Engineer: What surface of the target does this binder cover?

Analyst: A patch of strands and loops on a TfoX/Sxy family protein from Nitrososphaerota, where methionines and aromatic rings lie among lysines and arginines.

Engineer: Here is the target: MKFQKANAEMVSFFDAIAPAAGAGIEKRKMFGYPCRFVNGNLFMGLYNNNMILRLPENDRADFVKLGGKPFEPMPGRIMKEYVLVPKEMIRSRGLKAWIGRSLSYASALPPKQKKAKKKK

And the starting 65-residue minibinder: SFDDLSEDGQIVVILSQKLARAERKLKYGKLGEKERREVISSIKLLRKNLKKDKKERAAEIAAAQ

Predicted starting complex, target first:
């Protein structure tokens, strides 16, 4: 009960603000939470009741100055390309712009594909 | 090291550590009934998400440690 109530509001918000599927963008789940991939690369998602974004180093530095945090899901385990979105920024008008930067960054990464079947 | 792992490898390490923590909490923690159910649900979810990826990443993780 508690998990679903706390997650349901964030899931609804995530689905409303995240880019739609199409043009290489896929809806997937990681650890049971909604995520968005572009060309096989994760760029945004939920983790517990937090939103994470994948960003290049300069954008991550700017994001942290605005109240964001490095994504550290366990002590000493920082996923360097990701930031946690603070609750204050969830409601900000600037969030869509940050999501756009995240999508742009991940779109420029090498595509990740399932292994091709062998051809003979 | 953790920083040398692929992203998927890093996720496996993180989720494996969260699973181990939850299992210890269930075994040794003093939990109320509601908290116990929440921990059990978390363990089930962690095991489900780890089942495939843990096997796929085992060699990479061992080499990094």
């Amino acid at each position: 009960m508690k998990f679903q109530k706390a997650n349901a509001e964030m899931v609804s918000f995530f689905d409303a603000i995240a880019p739609a599927a199409g043009a290489g963008i896929e809806k997937r789940k990681m650890f049971g939470y909604p995520c968005r991939f572009v060309n096989g690369n994760l760029f945004m998602g939920l983790y517990n009741n937090n939103m994470i974004l994948r960003l290049p180093e300069n954008d991550r530095a700017d994001f942290v100055k605005l109240g964001g945090k490095p994504f550290e899901p366990m002590p000493g385990r920082i996923m360097k390309e990701y930031v946690l979105v603070p609750k204050e920024m969830i409601r900000s008008r600037g969030l869509k712009a940050w999501i756009g930067r995240s999508l742009s960054y991940a779109s420029a990464l090498p595509p990740k594909q399932k292994k091709a079947k062998k051809k003979k | 090291s953790f920083d040398d792992l692929s992203e998927d490898g890093q996720i496996v390490v993180i989720l494996s550590q969260k699973l181990a923590r939850a299992e210890r909490k269930l075994k040794y923690g003093k939990l109320g009934e509601k908290e116990r159910r929440e921990v059990i649900s978390s363990i089930k979810l962690l095991r489900k998400n780890l089942k495939k990826d843990k096997k796929e990443r085992a060699a990479e993780i061992a080499a990094a440690q």

Analyst: Every structure and outcome here is computed, with each modelled interface judged in silico and nothing measured. The best design so far is the incumbent, and each variant is made from it.

Engineer: Take Q to K at binder position 17, with E to S at position 38.

Analyst: In helix 1, Q17 rests against target M74 and hydrogen-bonds to target R77, while E38 in helix 2 grazes target K2. The pair underperforms in silico. No reliable pose emerges. Losing the hydrogen bond may matter, but neither swap can be singled out.

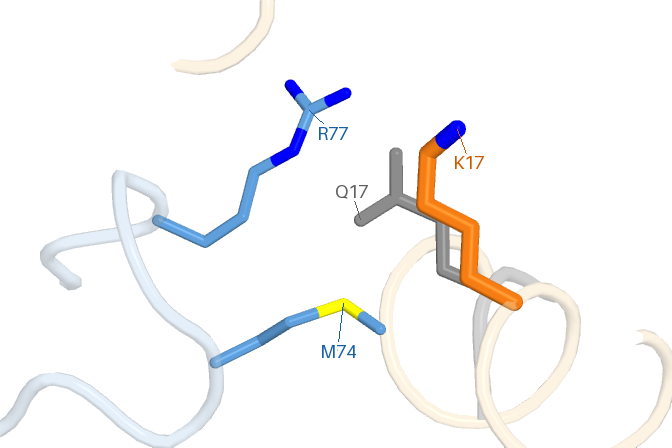
Q to K at position 17 near target M74 and R77, with the old side chain gray, the new one orange and target residues blue. Here and below, any dashes link polar atoms that lie close in one sampled model; only those that persist from model to model count as bonds in the text.

Engineer: What about I to D at position 11?

Analyst: I11, in helix 1, lies against target M30 and M79. The swap is predicted to weaken binding greatly. The binder cannot be placed with confidence, probably because a charge is costly to bury between methionines.

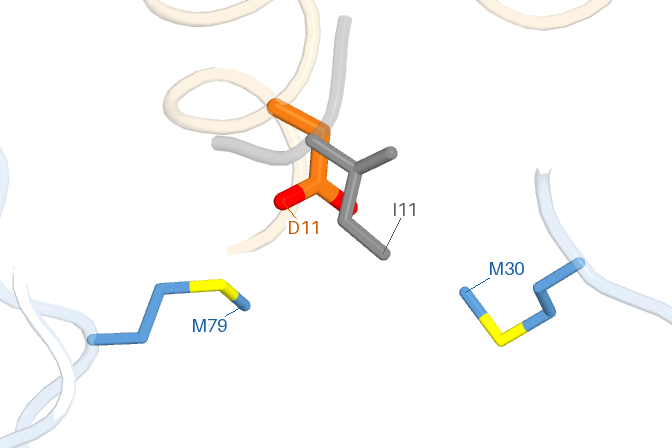
I to D at position 11, with the variant laid onto the earlier pose, near target M30 and M79.

Engineer: And L to Q at position 45?

Analyst: L45, in helix 2, has no consistent target partner in the starting design. Glutamine is expected to hurt. The pose becomes uncertain, and the contacts don't say why.

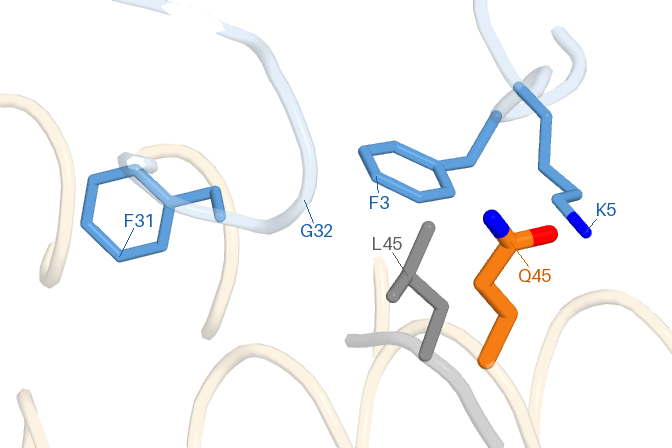
L to Q at position 45, near target F3, K5, F31 and G32.

Engineer: How does K to F at position 18 fare?

Analyst: K18, in helix 1, touches target M74 and hydrogen-bonds to the backbone of target P73. This variant outperforms in silico and becomes the incumbent. The ring meets target M1, K2, F3 and M74, and binder S42 gains contact with target F3. Engaging the target's N-terminus may contribute, as may removing a positive charge near it.

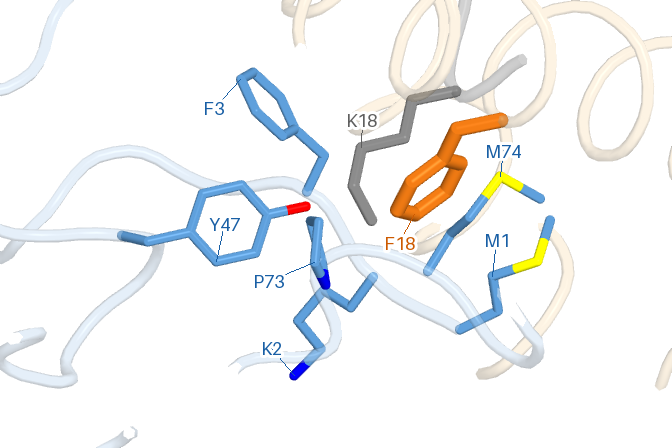
K to F at position 18, near target M1, K2, F3, P73 and M74.

Engineer: What about D to E at position 53?

Analyst: D53, in helix 2, sits against target F31. The swap is expected to hurt badly. Glutamate finds no lasting partner, and binder V12 also loses target F31. Since the charge is unchanged, the extra length probably fits poorly.

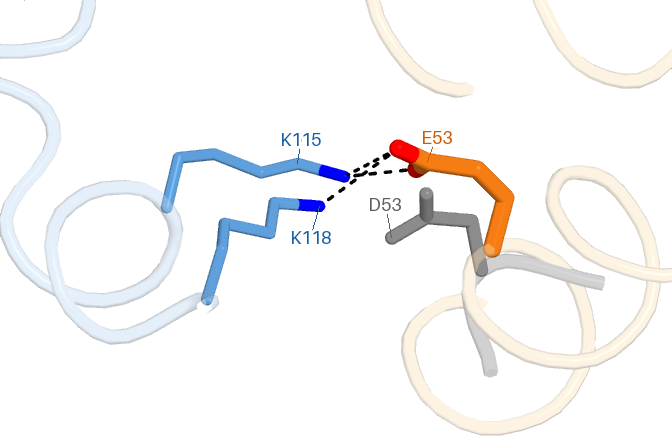
D to E at position 53, with the old binder laid onto the new pose, near target K115 and K118.

Engineer: And F to T at position 18?

Analyst: F18 spans target M1, K2, F3 and M74. Predicted binding is about unchanged, and the incumbent keeps phenylalanine. Threonine only brushes target M1 and M74, which suggests that ring packing alone doesn't explain the earlier gain.

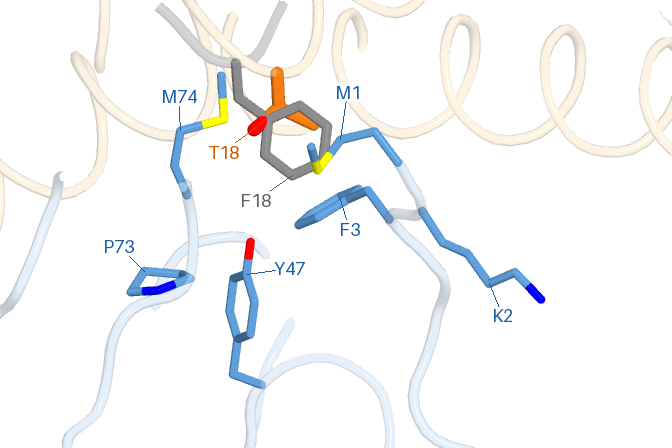
F to T at position 18, near target M1, K2, F3 and M74.

Engineer: Consider E to Q at position 7, with Q to W at position 17.

Analyst: E7, in helix 1, forms salt bridges with target R54 and K112 and a hydrogen bond with target Y82. Q17 contacts target M74 and R77. Together the swaps are predicted to weaken binding sharply. There is no trustworthy pose, and either the lost charge or the bulky tryptophan could be responsible.

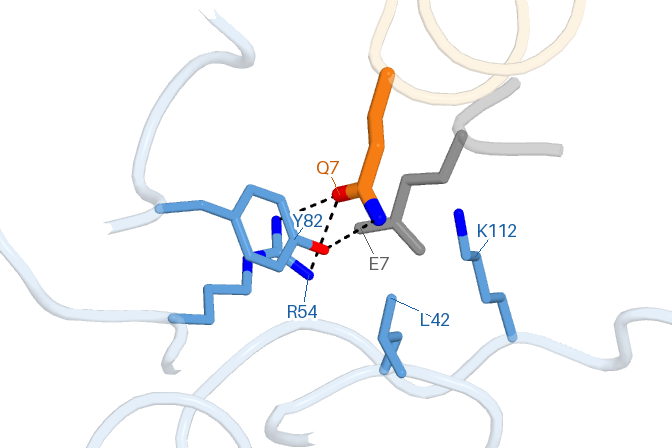
E to Q at position 7, near target L42, R54, Y82 and K112.

Engineer: What about E to S at position 7?

Analyst: E7 starts with those same links to target R54, K112 and Y82. Serine is predicted to strengthen binding and is carried forward. It gives up the salt bridges but both hydrogen-bonds to and nestles against target Y82, while binder D8 gains target M30 and F37. A smaller side chain may let this end of the helix settle better.

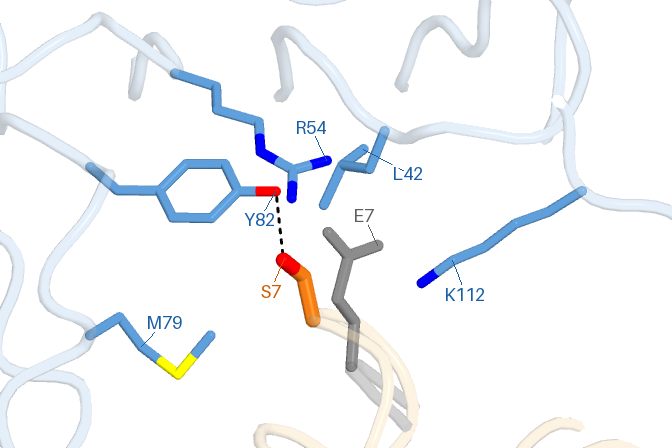
E to S at position 7, near target L42, R54, Y82 and K112.

Engineer: And S to M at position 41?

Analyst: S41, in helix 2, only skims target F3. The variant underperforms heavily in silico. Methionine makes no stable contact, and binder D8 and V12 lose their hydrophobic partners. Nothing local explains so large an effect.

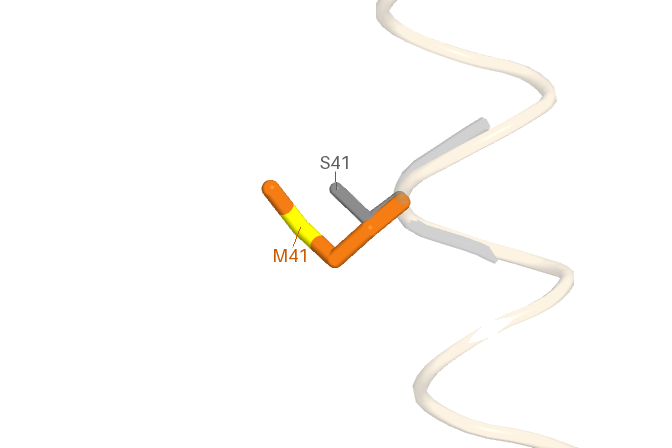
S to M at position 41, with the old binder laid onto the new pose and no target residue close enough to draw.

Engineer: How does I to Y at position 11 fare?

Analyst: I11 now touches target F31 and M79. Tyrosine is expected to hurt a great deal. It keeps both and adds target M30 and F71, but binder D8, L15 and F18 lose target F37, Y47 and K2 respectively. The large ring plausibly displaces its neighbours.

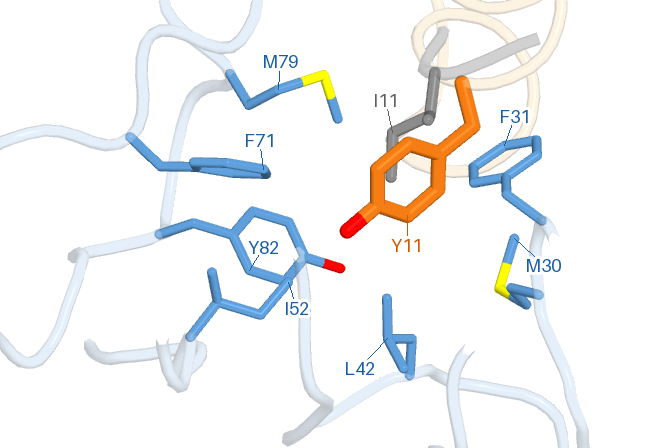
I to Y at position 11, near target M30, F31, F71 and M79.

Engineer: Take F to V at position 18.

Analyst: F18 still lies between the target's N-terminus and its M74. Predicted binding weakens greatly, and no dependable pose is found. Size alone is an unlikely cause, since similarly shaped threonine is tolerated, albeit in the previous incumbent.

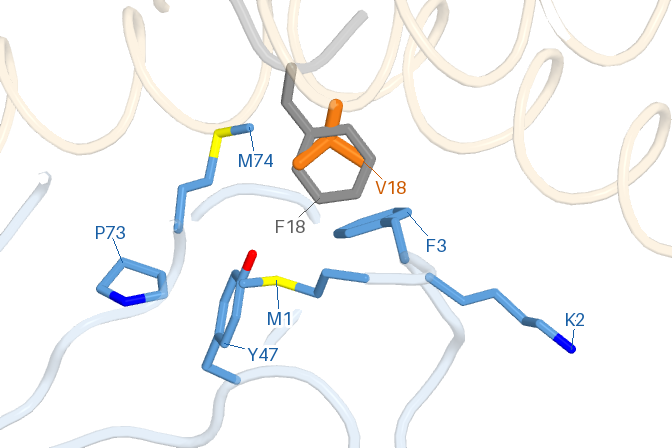
F to V at position 18, near target M1, K2, F3 and M74.

Engineer: What about D to L at position 8, with N to E at position 49?

Analyst: D8, in helix 1, contacts target M30 and F37, and N49, in helix 2, contacts target F31 and G32. The pair is expected to help, and both swaps join the incumbent. L8 keeps the same partners, which probably suit a hydrocarbon better than a carboxylate. E49 lies along target F3 and F31 and hydrogen-bonds to the backbone of target G32. The credit cannot be divided between them.

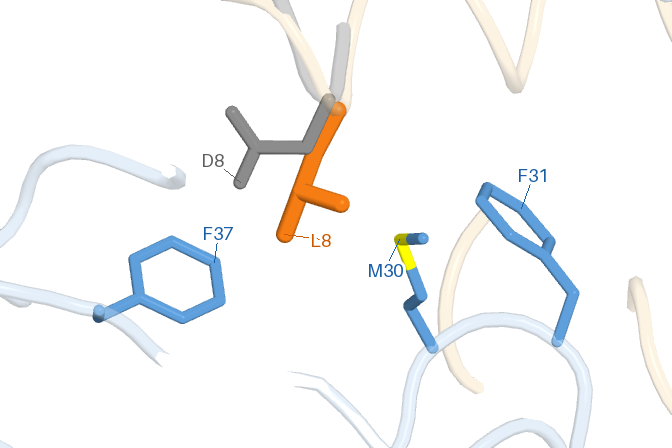
D to L at position 8, near target M30, F31 and F37.

Engineer: And L to V at position 15?

Analyst: L15, in helix 1, sits among target F3, F31 and Y47. In silico, valine underperforms by a wide margin. Of those rings it keeps only F31, so it is probably too short to span the cluster.

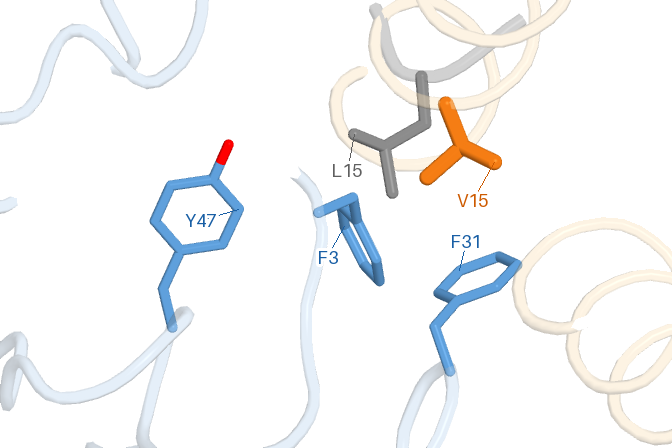
L to V at position 15, near target F3, F31 and Y47.

Engineer: Consider F to M at position 18.

Analyst: The ring's partners remain target M1, K2, F3 and M74. The swap is predicted to weaken binding. Methionine touches target M1, P73 and M74 but misses K2 and F3, while binder V12, L15 and L50 lose aromatic contacts. Given the threonine result, those wider losses may matter more.

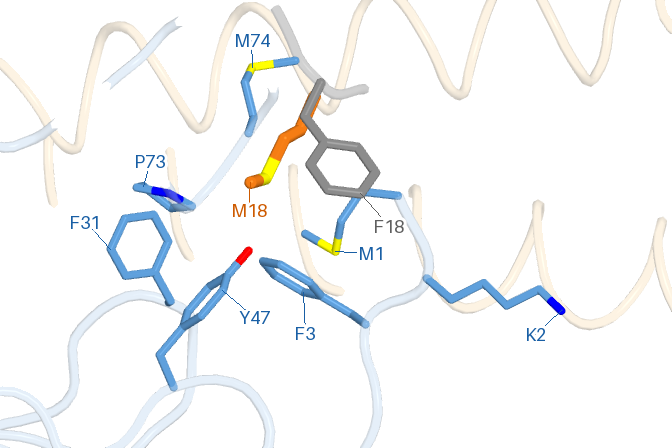
F to M at position 18, near target M1, K2, F3, P73 and M74.

Engineer: How does S to Y at position 7 fare?

Analyst: S7 tucks against target L42 and Y82, hydrogen-bonding to the latter. Tyrosine is expected to hurt severely. It reaches target L42, I52, M79 and Y82, but the hydrogen bond disappears and binder L8, I14 and L15 lose contacts. Its bulk probably shifts the helix.

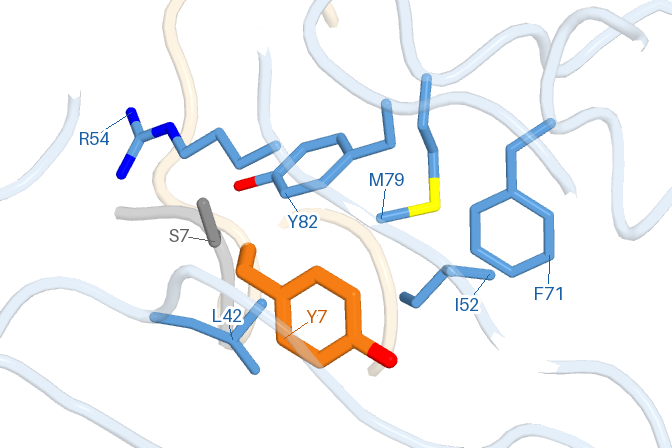
S to Y at position 7, near target L42, I52, M79 and Y82.

Engineer: What about R to K at position 57?

Analyst: R57, in helix 2, has no persistent contact with the target. The variant comes out about level in silico, so arginine stays. Lysine has no such contact either, and keeping the charge likely makes this a mild change.

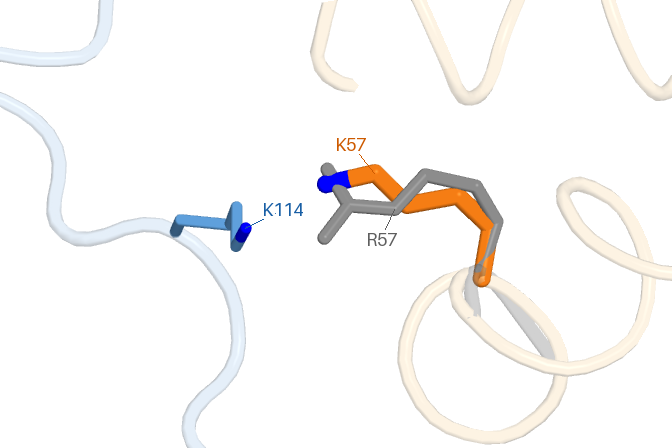
R to K at position 57, near target K114.

Engineer: And I to M at position 11?

Analyst: I11 rests on target F31 and M79. Methionine is predicted to weaken binding markedly. It adds target M30 and Y47, yet binder S7, L8 and I14 lose contacts. As with tyrosine, a longer reach seems to disturb the surrounding fit.

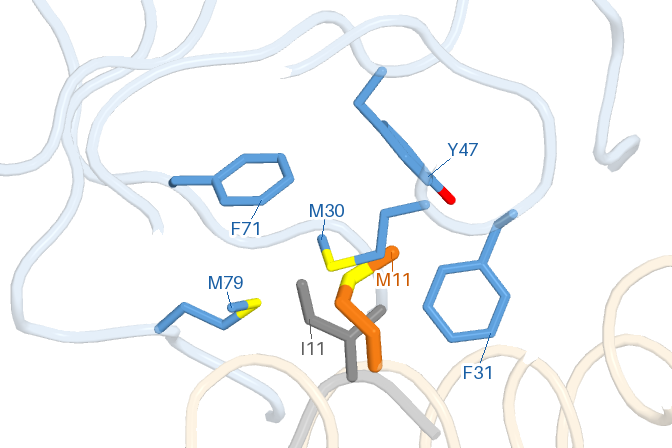
I to M at position 11, near target M30, F31, Y47 and M79.

Engineer: Take L to Y at position 45.

Analyst: In this incumbent, L45 lies along target F3, Q4 and K5. The variant underperforms in silico. Tyrosine keeps target F3 and hydrogen-bonds to the backbone of target F31, which apparently doesn't repay the loss of target Q4 and K5 and of packing along helix 1.

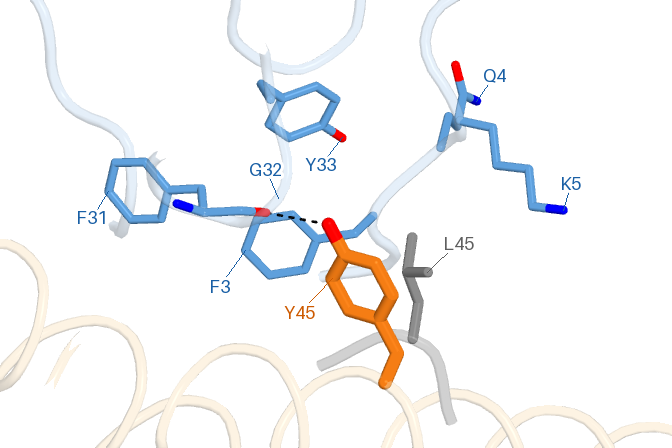
L to Y at position 45, near target F3, Q4, K5 and F31.

Engineer: What about E to S at position 49?

Analyst: E49 touches target F3 and F31 and hydrogen-bonds to the backbone of target G32. Serine is expected to hurt. It makes only glancing contact with those residues, probably for lack of reach.

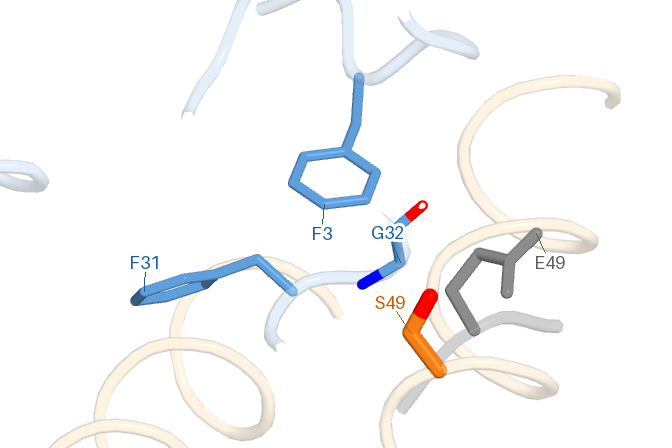
E to S at position 49, near target F3, F31 and G32.

Engineer: Which design is best overall?

Analyst: The incumbent, with E to S at position 7, D to L at position 8, K to F at position 18 and N to E at position 49. It far outperforms the start in silico, and its interface is modelled with confidence.

Its sequence is: SFDDLSSLGQIVVILSQFLARAERKLKYGKLGEKERREVISSIKLLRKELKKDKKERAAEIAAAQ

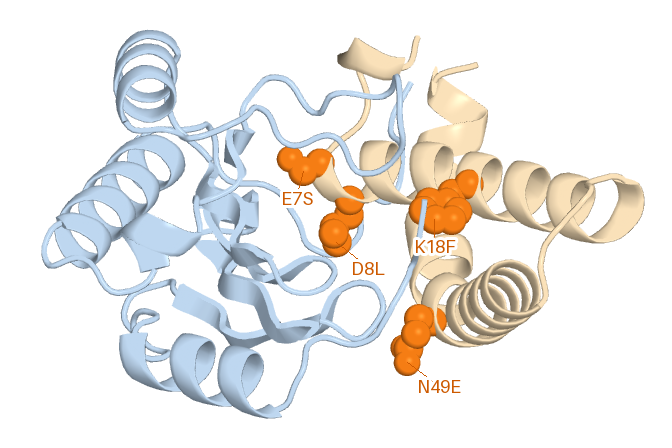
The whole final complex, with the target pale blue, the binder pale orange and side chains that differ from the start as orange spheres.

Engineer: So what does this target want from a binder?

Analyst: The predictions favor a closely fitted hydrophobic face on helix 1: isoleucine at position 11 against target F31 and M79, and leucine at 15 among target F3, F31 and Y47. They favor a small hydrogen-bonding serine at 7 beside target Y82, even over a salt-bridging glutamate. Phenylalanine at 18 suits the target's N-terminus and M74, though threonine matches it in an earlier incumbent.

Leucine at 8, on target M30 and F37, and glutamate at 49, by target F3, F31 and G32, are favored as a pair. Elsewhere on helix 2, the predictions favor keeping leucine at 45 along the target's N-terminal loop, aspartate at 53 against target F31, and serine at 41.

They argue against a negative charge or a longer side chain at 11, tyrosine at 7 or 45, shorter side chains at 15 or 49, and valine or methionine at 18. On this surface, a residue that gains contacts while its neighbours lose theirs is often expected to hurt.